The site on this bacterial acylphosphatase poses a mixed chemical problem. A helix presents glutamates and lysine beside nonpolar isoleucines, and the loop that follows it exposes backbone groups to solvent. An antibody Fv covering this surface has to accommodate charge, hydrocarbon and main-chain polarity within a small area.

The target sequence was: MPSIKRIHLIIHGIVQGVNFRFSTRQKALSLGLKGWVRNKKDGSVEAVAEGSEEAISEFIKWCNIGPEMANVTKVQIKEVTASSMLGKFSIEF

The starting Fv was: VH: EVQLQESGPGLVKPSETLSLTCTVSGFPLSSYLVSWVRQPPGKGLEWLGVMLNSVRAGYNSVFKSRLTISKDNSKNQVSLKLSSVTAADTAVYYCARLTGSYYKYDYWGQGTLVTVSS VL: DIVLTQSPDSLAVSLGERATINCRASESPPFYFILDLHWFQQKPGQPPKLLIYRTSNRASGIPDRFSGSGSRTDFTLTISSLQAEDVAVYYCHQDQIKVQTFGGGTKVEIK

In silico complex, binder last:
Amino acid sequence: MPSIKRIHLIIHGIVQGVNFRFSTRQKALSLGLKGWVRNKKDGSVEAVAEGSEEAISEFIKWCNIGPEMANVTKVQIKEVTASSMLGKFSIEF
Amino acid sequence: EVQLQESGPGLVKPSETLSLTCTVSGFPLSSYLVSWVRQPPGKGLEWLGVMLNSVRAGYNSVFKSRLTISKDNSKNQVSLKLSSVTAADTAVYYCARLTGSYYKYDYWGQGTLVTVSS
Amino acid sequence: DIVLTQSPDSLAVSLGERATINCRASESPPFYFILDLHWFQQKPGQPPKLLIYRTSNRASGIPDRFSGSGSRTDFTLTISSLQAEDVAVYYCHQDQIKVQTFGGGTKVEIK
Repeated sequence: MPSIKRIHLIIHGIVQGVNFRFSTRQKALSLGLKGWVRNKKDGSVEAVAEGSEEAISEFIKWCNIGPEMANVTKVQIKEVTASSMLGKFSIEF
Repeated sequence: EVQLQESGPGLVKPSETLSLTCTVSGFPLSSYLVSWVRQPPGKGLEWLGVMLNSVRAGYNSVFKSRLTISKDNSKNQVSLKLSSVTAADTAVYYCARLTGSYYKYDYWGQGTLVTVSS
Repeated sequence: DIVLTQSPDSLAVSLGERATINCRASESPPFYFILDLHWFQQKPGQPPKLLIYRTSNRASGIPDRFSGSGSRTDFTLTISSLQAEDVAVYYCHQDQIKVQTFGGGTKVEIK
């Protein structure tokens, strides 16, 4: 059975106002990931994703690409331990 | 039916710019990544770069200073420009599609030979 | 960038015998990342053909004599019983999206 991982991401670049959160939710749902995505006040996008190592790896790869008009310059990632249950991947505010 | 077709001049003079177009069909270019890969005669495969989205490409660092990859989703085209060519740039040039999952090359063009010669 | 080193550079194998090709990655990926290691077959005058994706998954239409294995930095392509049509150059490939690498290739011939 694949192990379950939870990661925290901060996505930098031209990543707000380019449909990033919606596209991230669509990608995460297609991978069966739980978690959320939101815009931060500093212009970055923050996400938490939980799922199999395979799904997490594909999600990270996509986050380095972004939607068609995004310019992703850096993705900061760390593994986190579960402190609460995550639901269906959602956009948070 | 998924197809990729490379096109462009087969002969390019040294110091000039090699310019190729990959025309795709059977899939939306906005939903898939397309890479350029070349193969000098009798040698191995060299990854050149990938068109990530409408704004950004990823490049092999060896070629980055001479290489521009771009796309036009409405024309179903991905372009390659390699400046200041020498005989070492003589190769078969391929475009290839990466799938949306597992990011594997599932379809390749047939390749086009570009010869750099005076 | 991850460098892929294939060994051997060439391999001569009798029909029906096993061929083993190795690919070594220069570094292991971070904990949150799976190295997407793929294998391609290329015959003269043809584009590469995907054989194995993600270490061990056979691509559609690939005979079961082709198998892949490995983990971390060491990967292997095995042809369990070499056939005449398996004479080709084999490449490993890794994909980190923004940067991709091919191994140098291994030529497989009939002994």

All structures were modelled and all outcomes computed, so every effect on binding is a prediction rather than a measurement. Residues are numbered sequentially along each chain, not by an antibody convention. Each design was built on, and compared with, the best one so far, called the template.

Light-chain Arg54Asn replaced a CDR-L2 arginine that formed salt bridges with target Glu54 and Glu58. The modelled interface deteriorated. Asparagine made no persistent target contact, probably because it lacked the reach and charge to engage this acidic patch.

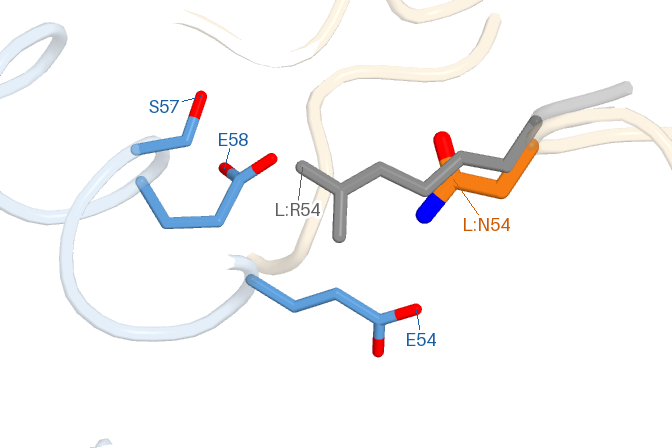
Light-chain Arg54Asn near target Glu54, Ser57 and Glu58, with the old side chain gray, the new one orange and target residues blue. Throughout, dashed lines are the polar contacts of just the one model drawn; the text goes by what most predictions agree on, which may be fewer bonds.

Heavy-chain Ser30His enlarged a CDR-H1 residue that rested against target Glu68. The design performed about as well as the template in silico. Histidine only grazed the glutamate, suggesting that this contact contributed little.

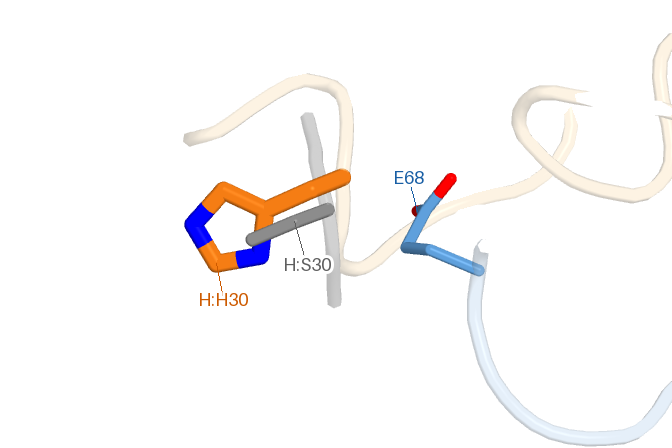
Heavy-chain Ser30His beside target Glu68.

Heavy-chain Asn53Gln + Ser54Tyr were combined with light-chain Phe33Arg + Ile34Leu. The heavy-chain pair had hydrogen-bonded to the target around Glu68, while light-chain Phe33 lay on target Ile60 and Lys61, and light-chain Ile34 on target Glu53, Glu54 and Ser57. The combination was computed to be highly unfavorable. No reliable binding arrangement emerged, and the loss could not be assigned to any one substitution.

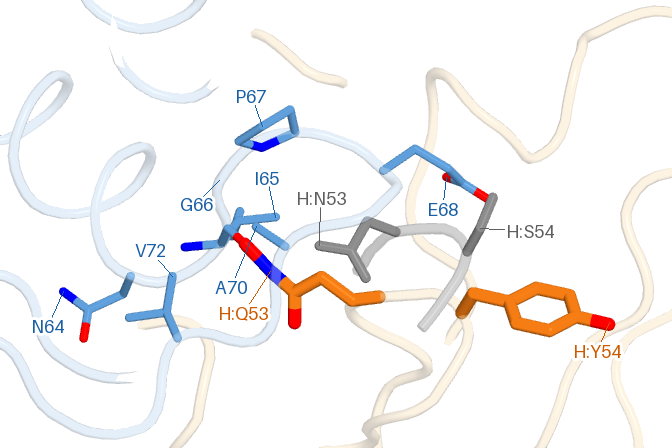
Heavy-chain Asn53Gln + Ser54Tyr beside target Asn64 through Glu68, Ala70 and Val72.

Heavy-chain Asn53His altered only the CDR-H2 asparagine, which hydrogen-bonded to the backbone of target Ile65, Pro67 and Ala70. The modelled interface deteriorated sharply. Histidine leaned on Ile65 without making those bonds, and neighboring heavy-chain Ser54 lost part of its hydrogen bonding to target Glu68. The compact amide appeared to fit the loop backbone in a way that a ring could not.

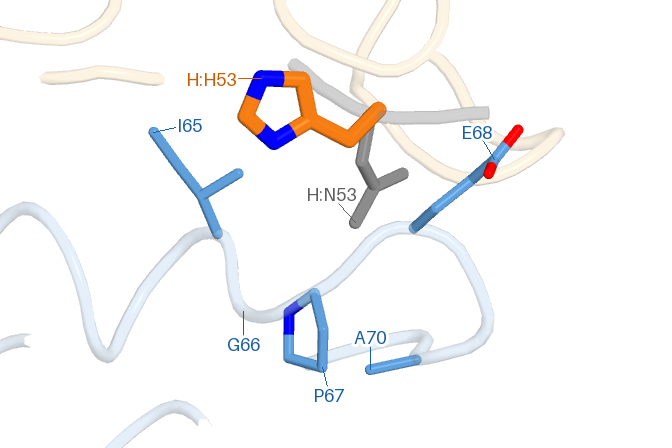
Heavy-chain Asn53His with target Ile65 through Glu68 and Ala70.

Heavy-chain Leu52Pro changed the preceding residue, which lay against target Ile65. This design underperformed by a wide margin in silico. Proline still touched Ile65, but hydrogen bonds from heavy-chain Arg56 to target Val72 and from heavy-chain Tyr102 to target Glu54 disappeared. Its constrained backbone may have reshaped CDR-H2 and shifted the wider interface.

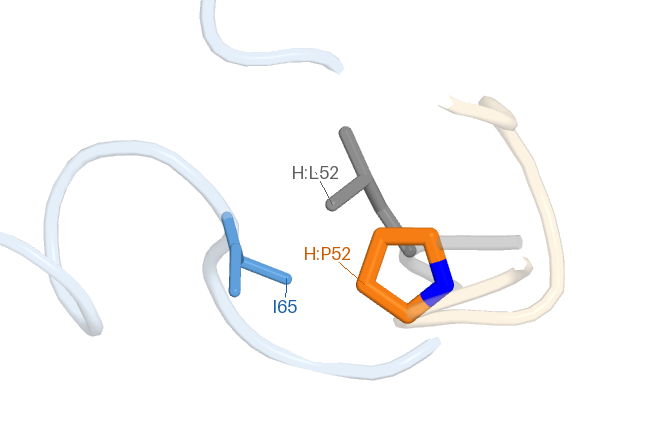
Heavy-chain Leu52Pro next to target Ile65.

Heavy-chain Leu33Val shortened a CDR-H1 side chain that also contacted target Ile65. The substitution was computed to be unfavorable. Valine scarcely reached the isoleucine, implying that nonpolar character was insufficient here without leucine's length.

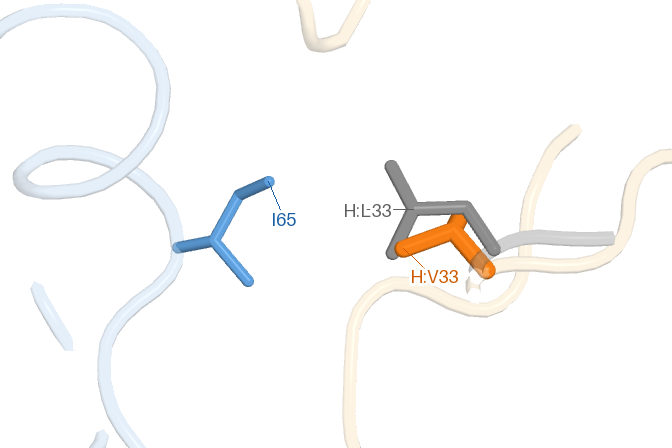
Heavy-chain Leu33Val next to target Ile65.

Heavy-chain Val55Thr introduced a hydroxyl where valine had touched target Met69 and Asn71. The computed effect was neutral, and the template was kept. Threonine contacted Met69 and Ala70 and hydrogen-bonded to the Ala70 backbone, a gain perhaps offset by the cost of stripping water from the hydroxyl.

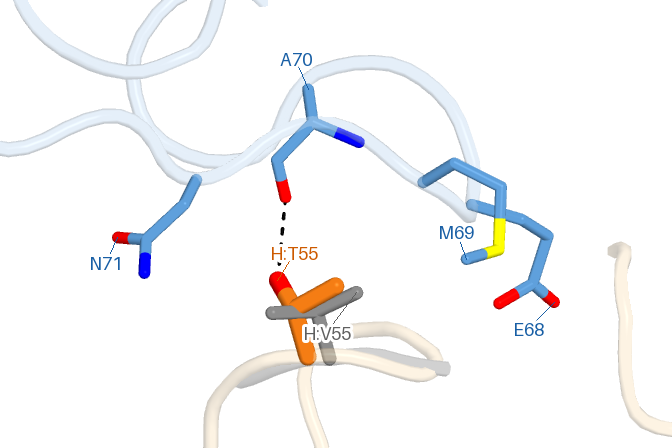
Heavy-chain Val55Thr along target Glu68, Met69, Ala70 and Asn71.

The next design joined heavy-chain Leu29Glu + Tyr102Gly with light-chain Tyr32Arg + Ile34Ser. Heavy-chain Leu29 had only skimmed target Glu68, whereas heavy-chain Tyr102 hydrogen-bonded to target Glu54 and Glu58. Light-chain Tyr32 covered target Ile60 and Ile77, and light-chain Ile34 lay on the helix around target Ser57. The modelled interface deteriorated severely. Serine brushed Ser57 and the other new residues made no lasting contact, so the combined loss of packing and hydrogen bonds was the likely cause.

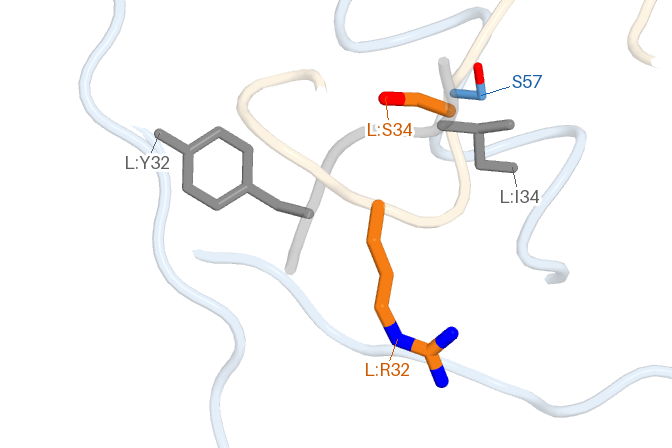
Light-chain Tyr32Arg + Ile34Ser near target Ser57, with the old binder superimposed on the new pose.

Heavy-chain Ser30Ala + Gly100Thr accompanied light-chain Ile97Leu. The old residues had respectively touched target Glu68, hydrogen-bonded through the backbone to target Lys27, and rested on target Lys61 and Ile65. In silico, the design was level with the template and did not replace it. Both heavy-chain contacts survived, and leucine exchanged Ile65 for target Asn64, consistent with a largely preserved interface.

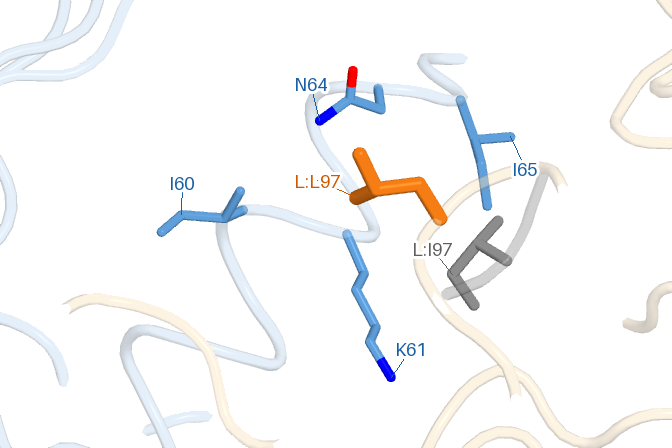
Light-chain Ile97Leu among target Ile60, Lys61, Asn64 and Ile65.

Light-chain Tyr32Trp enlarged the CDR-L1 ring lying on target Ile60 and Ile77. The modelled interface was essentially unchanged in quality, so tyrosine stayed. Tryptophan covered the same isoleucines, suggesting that either aromatic ring suited this nonpolar patch.

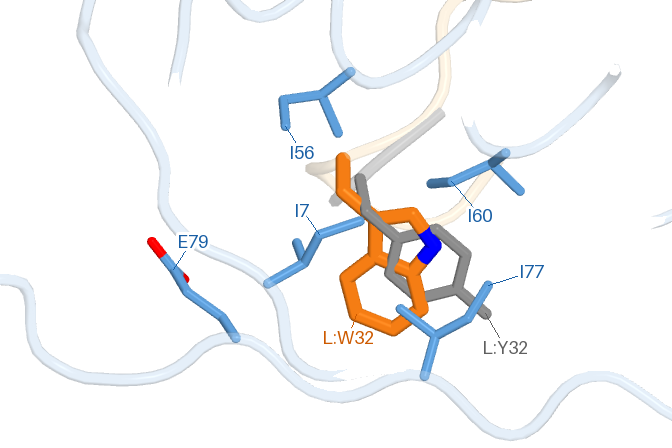
Light-chain Tyr32Trp with target Ile7, Ile56, Ile60, Ile77 and Glu79.

Heavy-chain Arg56Asn replaced a long CDR-H2 side chain that hydrogen-bonded to the backbone of target Val72. The design outperformed the template in silico and became the new template. Asparagine kept that bond and settled against target Asn71, while light-chain Lys98 also reached the Val72 backbone. A short amide may have supplied the same bond with a closer fit and less flexibility to lose.

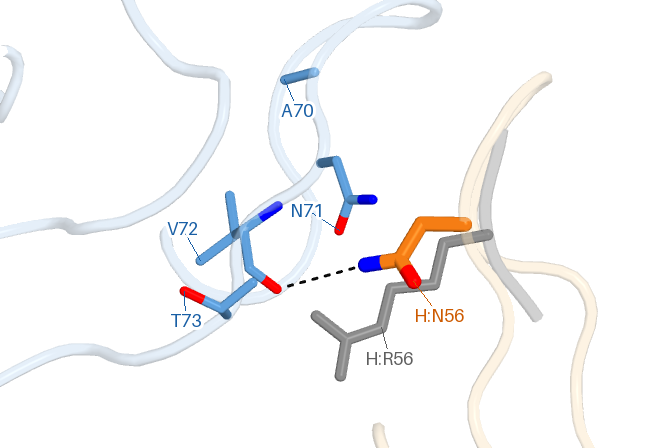
Heavy-chain Arg56Asn beside target Ala70, Asn71, Val72 and Thr73.

Heavy-chain Ser101Lys was then paired with light-chain Tyr32Glu + Asp36Pro. The serine had lightly touched target Glu58, the tyrosine covered the isoleucine patch, and the aspartate formed a salt bridge with target Lys61 despite lying near Glu58. This set was computed to be strongly unfavorable. Its binding mode could not be placed with confidence. A charge on the nonpolar patch and a proline in place of the salt bridge were both plausible causes, but neither was isolated.

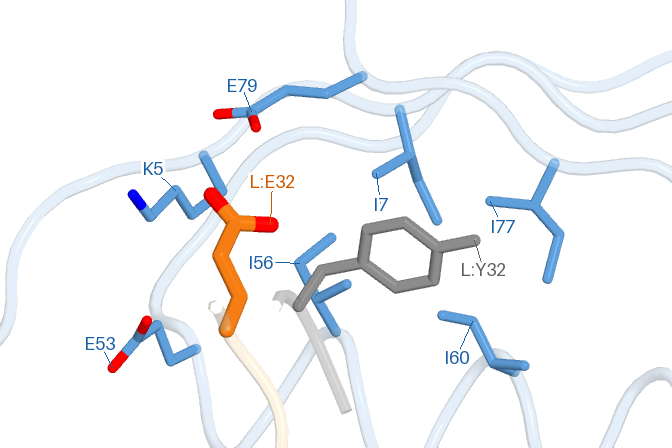
Light-chain Tyr32Glu, superimposed on the earlier design's pose, with target Lys5, Ile7, Glu53, Ile56, Ile60, Ile77 and Glu79.

Heavy-chain Asn56His revisited the residue that now contacted target Asn71 and bonded to the Val72 backbone. The design underperformed in silico. Histidine touched and hydrogen-bonded to Asn71 but gave up Val72. Since arginine and asparagine had both made that backbone bond, it appeared to be the more valuable interaction.

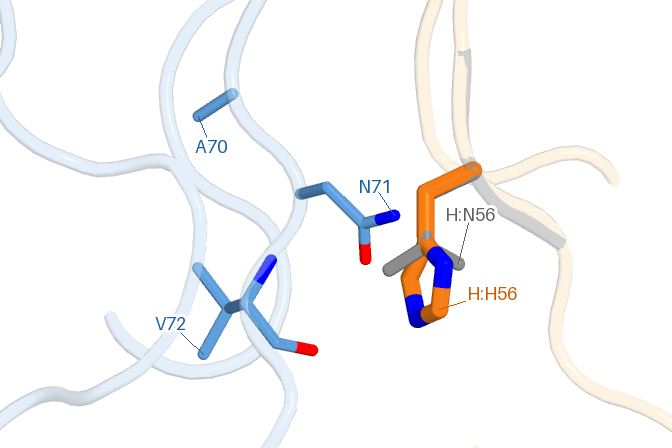
Heavy-chain Asn56His beside target Ala70, Asn71 and Val72.

Heavy-chain Ser54Arg + Lys104Ile were combined with light-chain Ile34Leu + Asp95Asn. The serine had hydrogen-bonded to target Glu68, and the lysine had no regular target contact. The isoleucine lay on target Glu54 and Ser57, and the aspartate just reached target Lys61. The modelled interface improved, and all four substitutions entered the template. The new arginine retained the backbone-mediated bonds to Glu68 and extended onto target Met69, while light-chain Lys98 gained a bond to the backbone of target Asn64. Light-chain Leu34 fell out of steady contact, and the other two positions changed little. Broader coverage of the target loop may have helped, although no substitution could be credited alone.

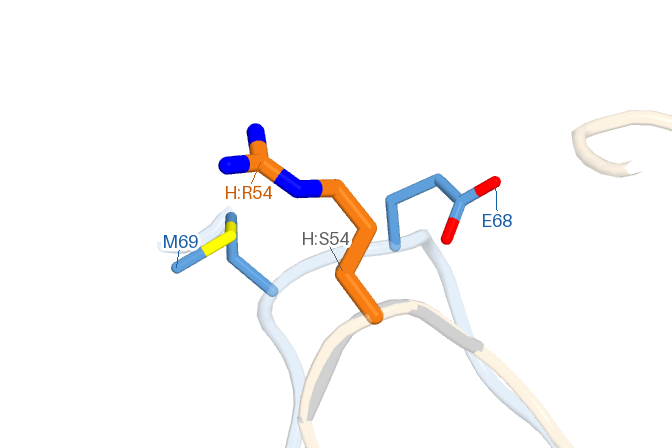
Heavy-chain Ser54Arg with target Glu68 and Met69.

Heavy-chain Ser101Lys returned alongside light-chain Leu35Lys + Thr55Ile. Of the old residues, only the serine had touched the target, marginally, at Glu58. The combination was computed to be favorable and was carried forward. Heavy-chain Lys101 merely skirted target Glu54 and Glu58, and neither new light-chain residue engaged the target. However, light-chain Phe31 moved from target Ile77 onto Lys5 and Ile56, and light-chain Tyr32 gained a backbone hydrogen bond to target Ser57. The benefit may therefore have come from a repositioned CDR-L1 or from charge complementarity with the acidic patch.

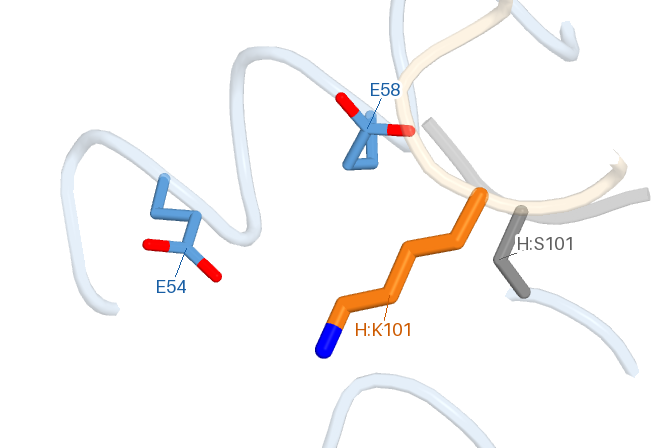
Heavy-chain Ser101Lys near target Glu54 and Glu58.

Light-chain Tyr32Arg, now made alone, removed the ring that contacted target Ser57, Ile60 and Ile77. The modelled interface deteriorated. Arginine found no stable partner, and light-chain Phe31 slipped off target Lys5 and Ile56 toward Ile77 and Lys78. Together with the tolerance of tryptophan, this suggested that the patch favored an aromatic face over a charged group.

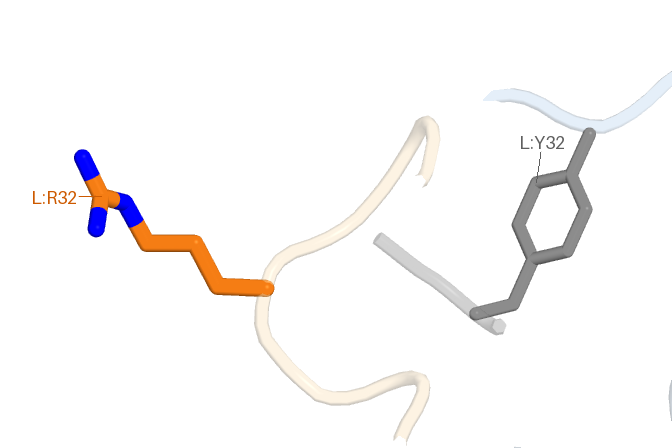
Light-chain Tyr32Arg, with the old binder superimposed on the new pose and no target residue close enough to be drawn.

Heavy-chain Tyr103Arg replaced a CDR-H3 ring resting on target Lys61 and Ile65. The substitution was computed to be unfavorable. Arginine formed a salt bridge with target Glu58 but approached the like charge of target Lys27, and both it and heavy-chain Leu33 lost touch with Ile65. The new ion pair apparently did not compensate for the lost nonpolar packing.

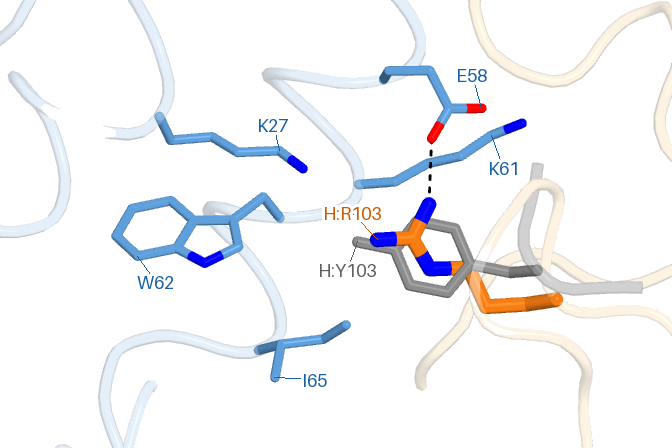
Heavy-chain Tyr103Arg among target Lys27, Glu58, Lys61, Trp62 and Ile65.

The best design overall carried heavy-chain Ser54Arg + Arg56Asn + Ser101Lys + Lys104Ile and light-chain Ile34Leu + Leu35Lys + Thr55Ile + Asp95Asn. It far outperformed the starting Fv in silico, and its interface was predicted with confidence.

Its sequence was: VH: EVQLQESGPGLVKPSETLSLTCTVSGFPLSSYLVSWVRQPPGKGLEWLGVMLNRVNAGYNSVFKSRLTISKDNSKNQVSLKLSSVTAADTAVYYCARLTGKYYIYDYWGQGTLVTVSS VL: DIVLTQSPDSLAVSLGERATINCRASESPPFYFLKDLHWFQQKPGQPPKLLIYRISNRASGIPDRFSGSGSRTDFTLTISSLQAEDVAVYYCHQNQIKVQTFGGGTKVEIK

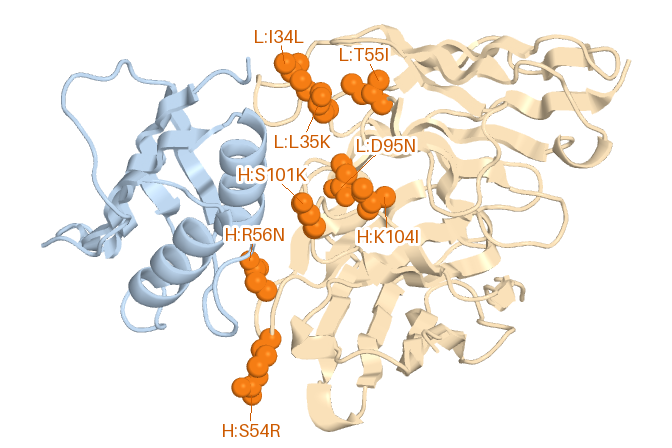
The whole final complex, with the target pale blue, the binder pale orange and side chains that differ from the start as orange spheres.

On the target loop, the predictions favored compact amides that bond to the backbone: heavy-chain Asn53 at target Ile65, Pro67 and Ala70, and heavy-chain Asn56 at target Val72. They favored keeping target Ile65 covered by heavy-chain Leu33, Leu52 and Tyr103, and an aromatic ring at light-chain position 32 over target Ile60 and Ile77. On the charged helix, they supported a long cation at light-chain position 54 facing target Glu54. The best design also kept heavy-chain Tyr102 against the glutamates and light-chain Asp36 against target Lys61, although neither was tested alone. The models argued against histidine in place of either amide, proline at heavy-chain position 52, a shorter side chain at heavy-chain position 33, and trading aromatic packing for charge, even when a new salt bridge resulted.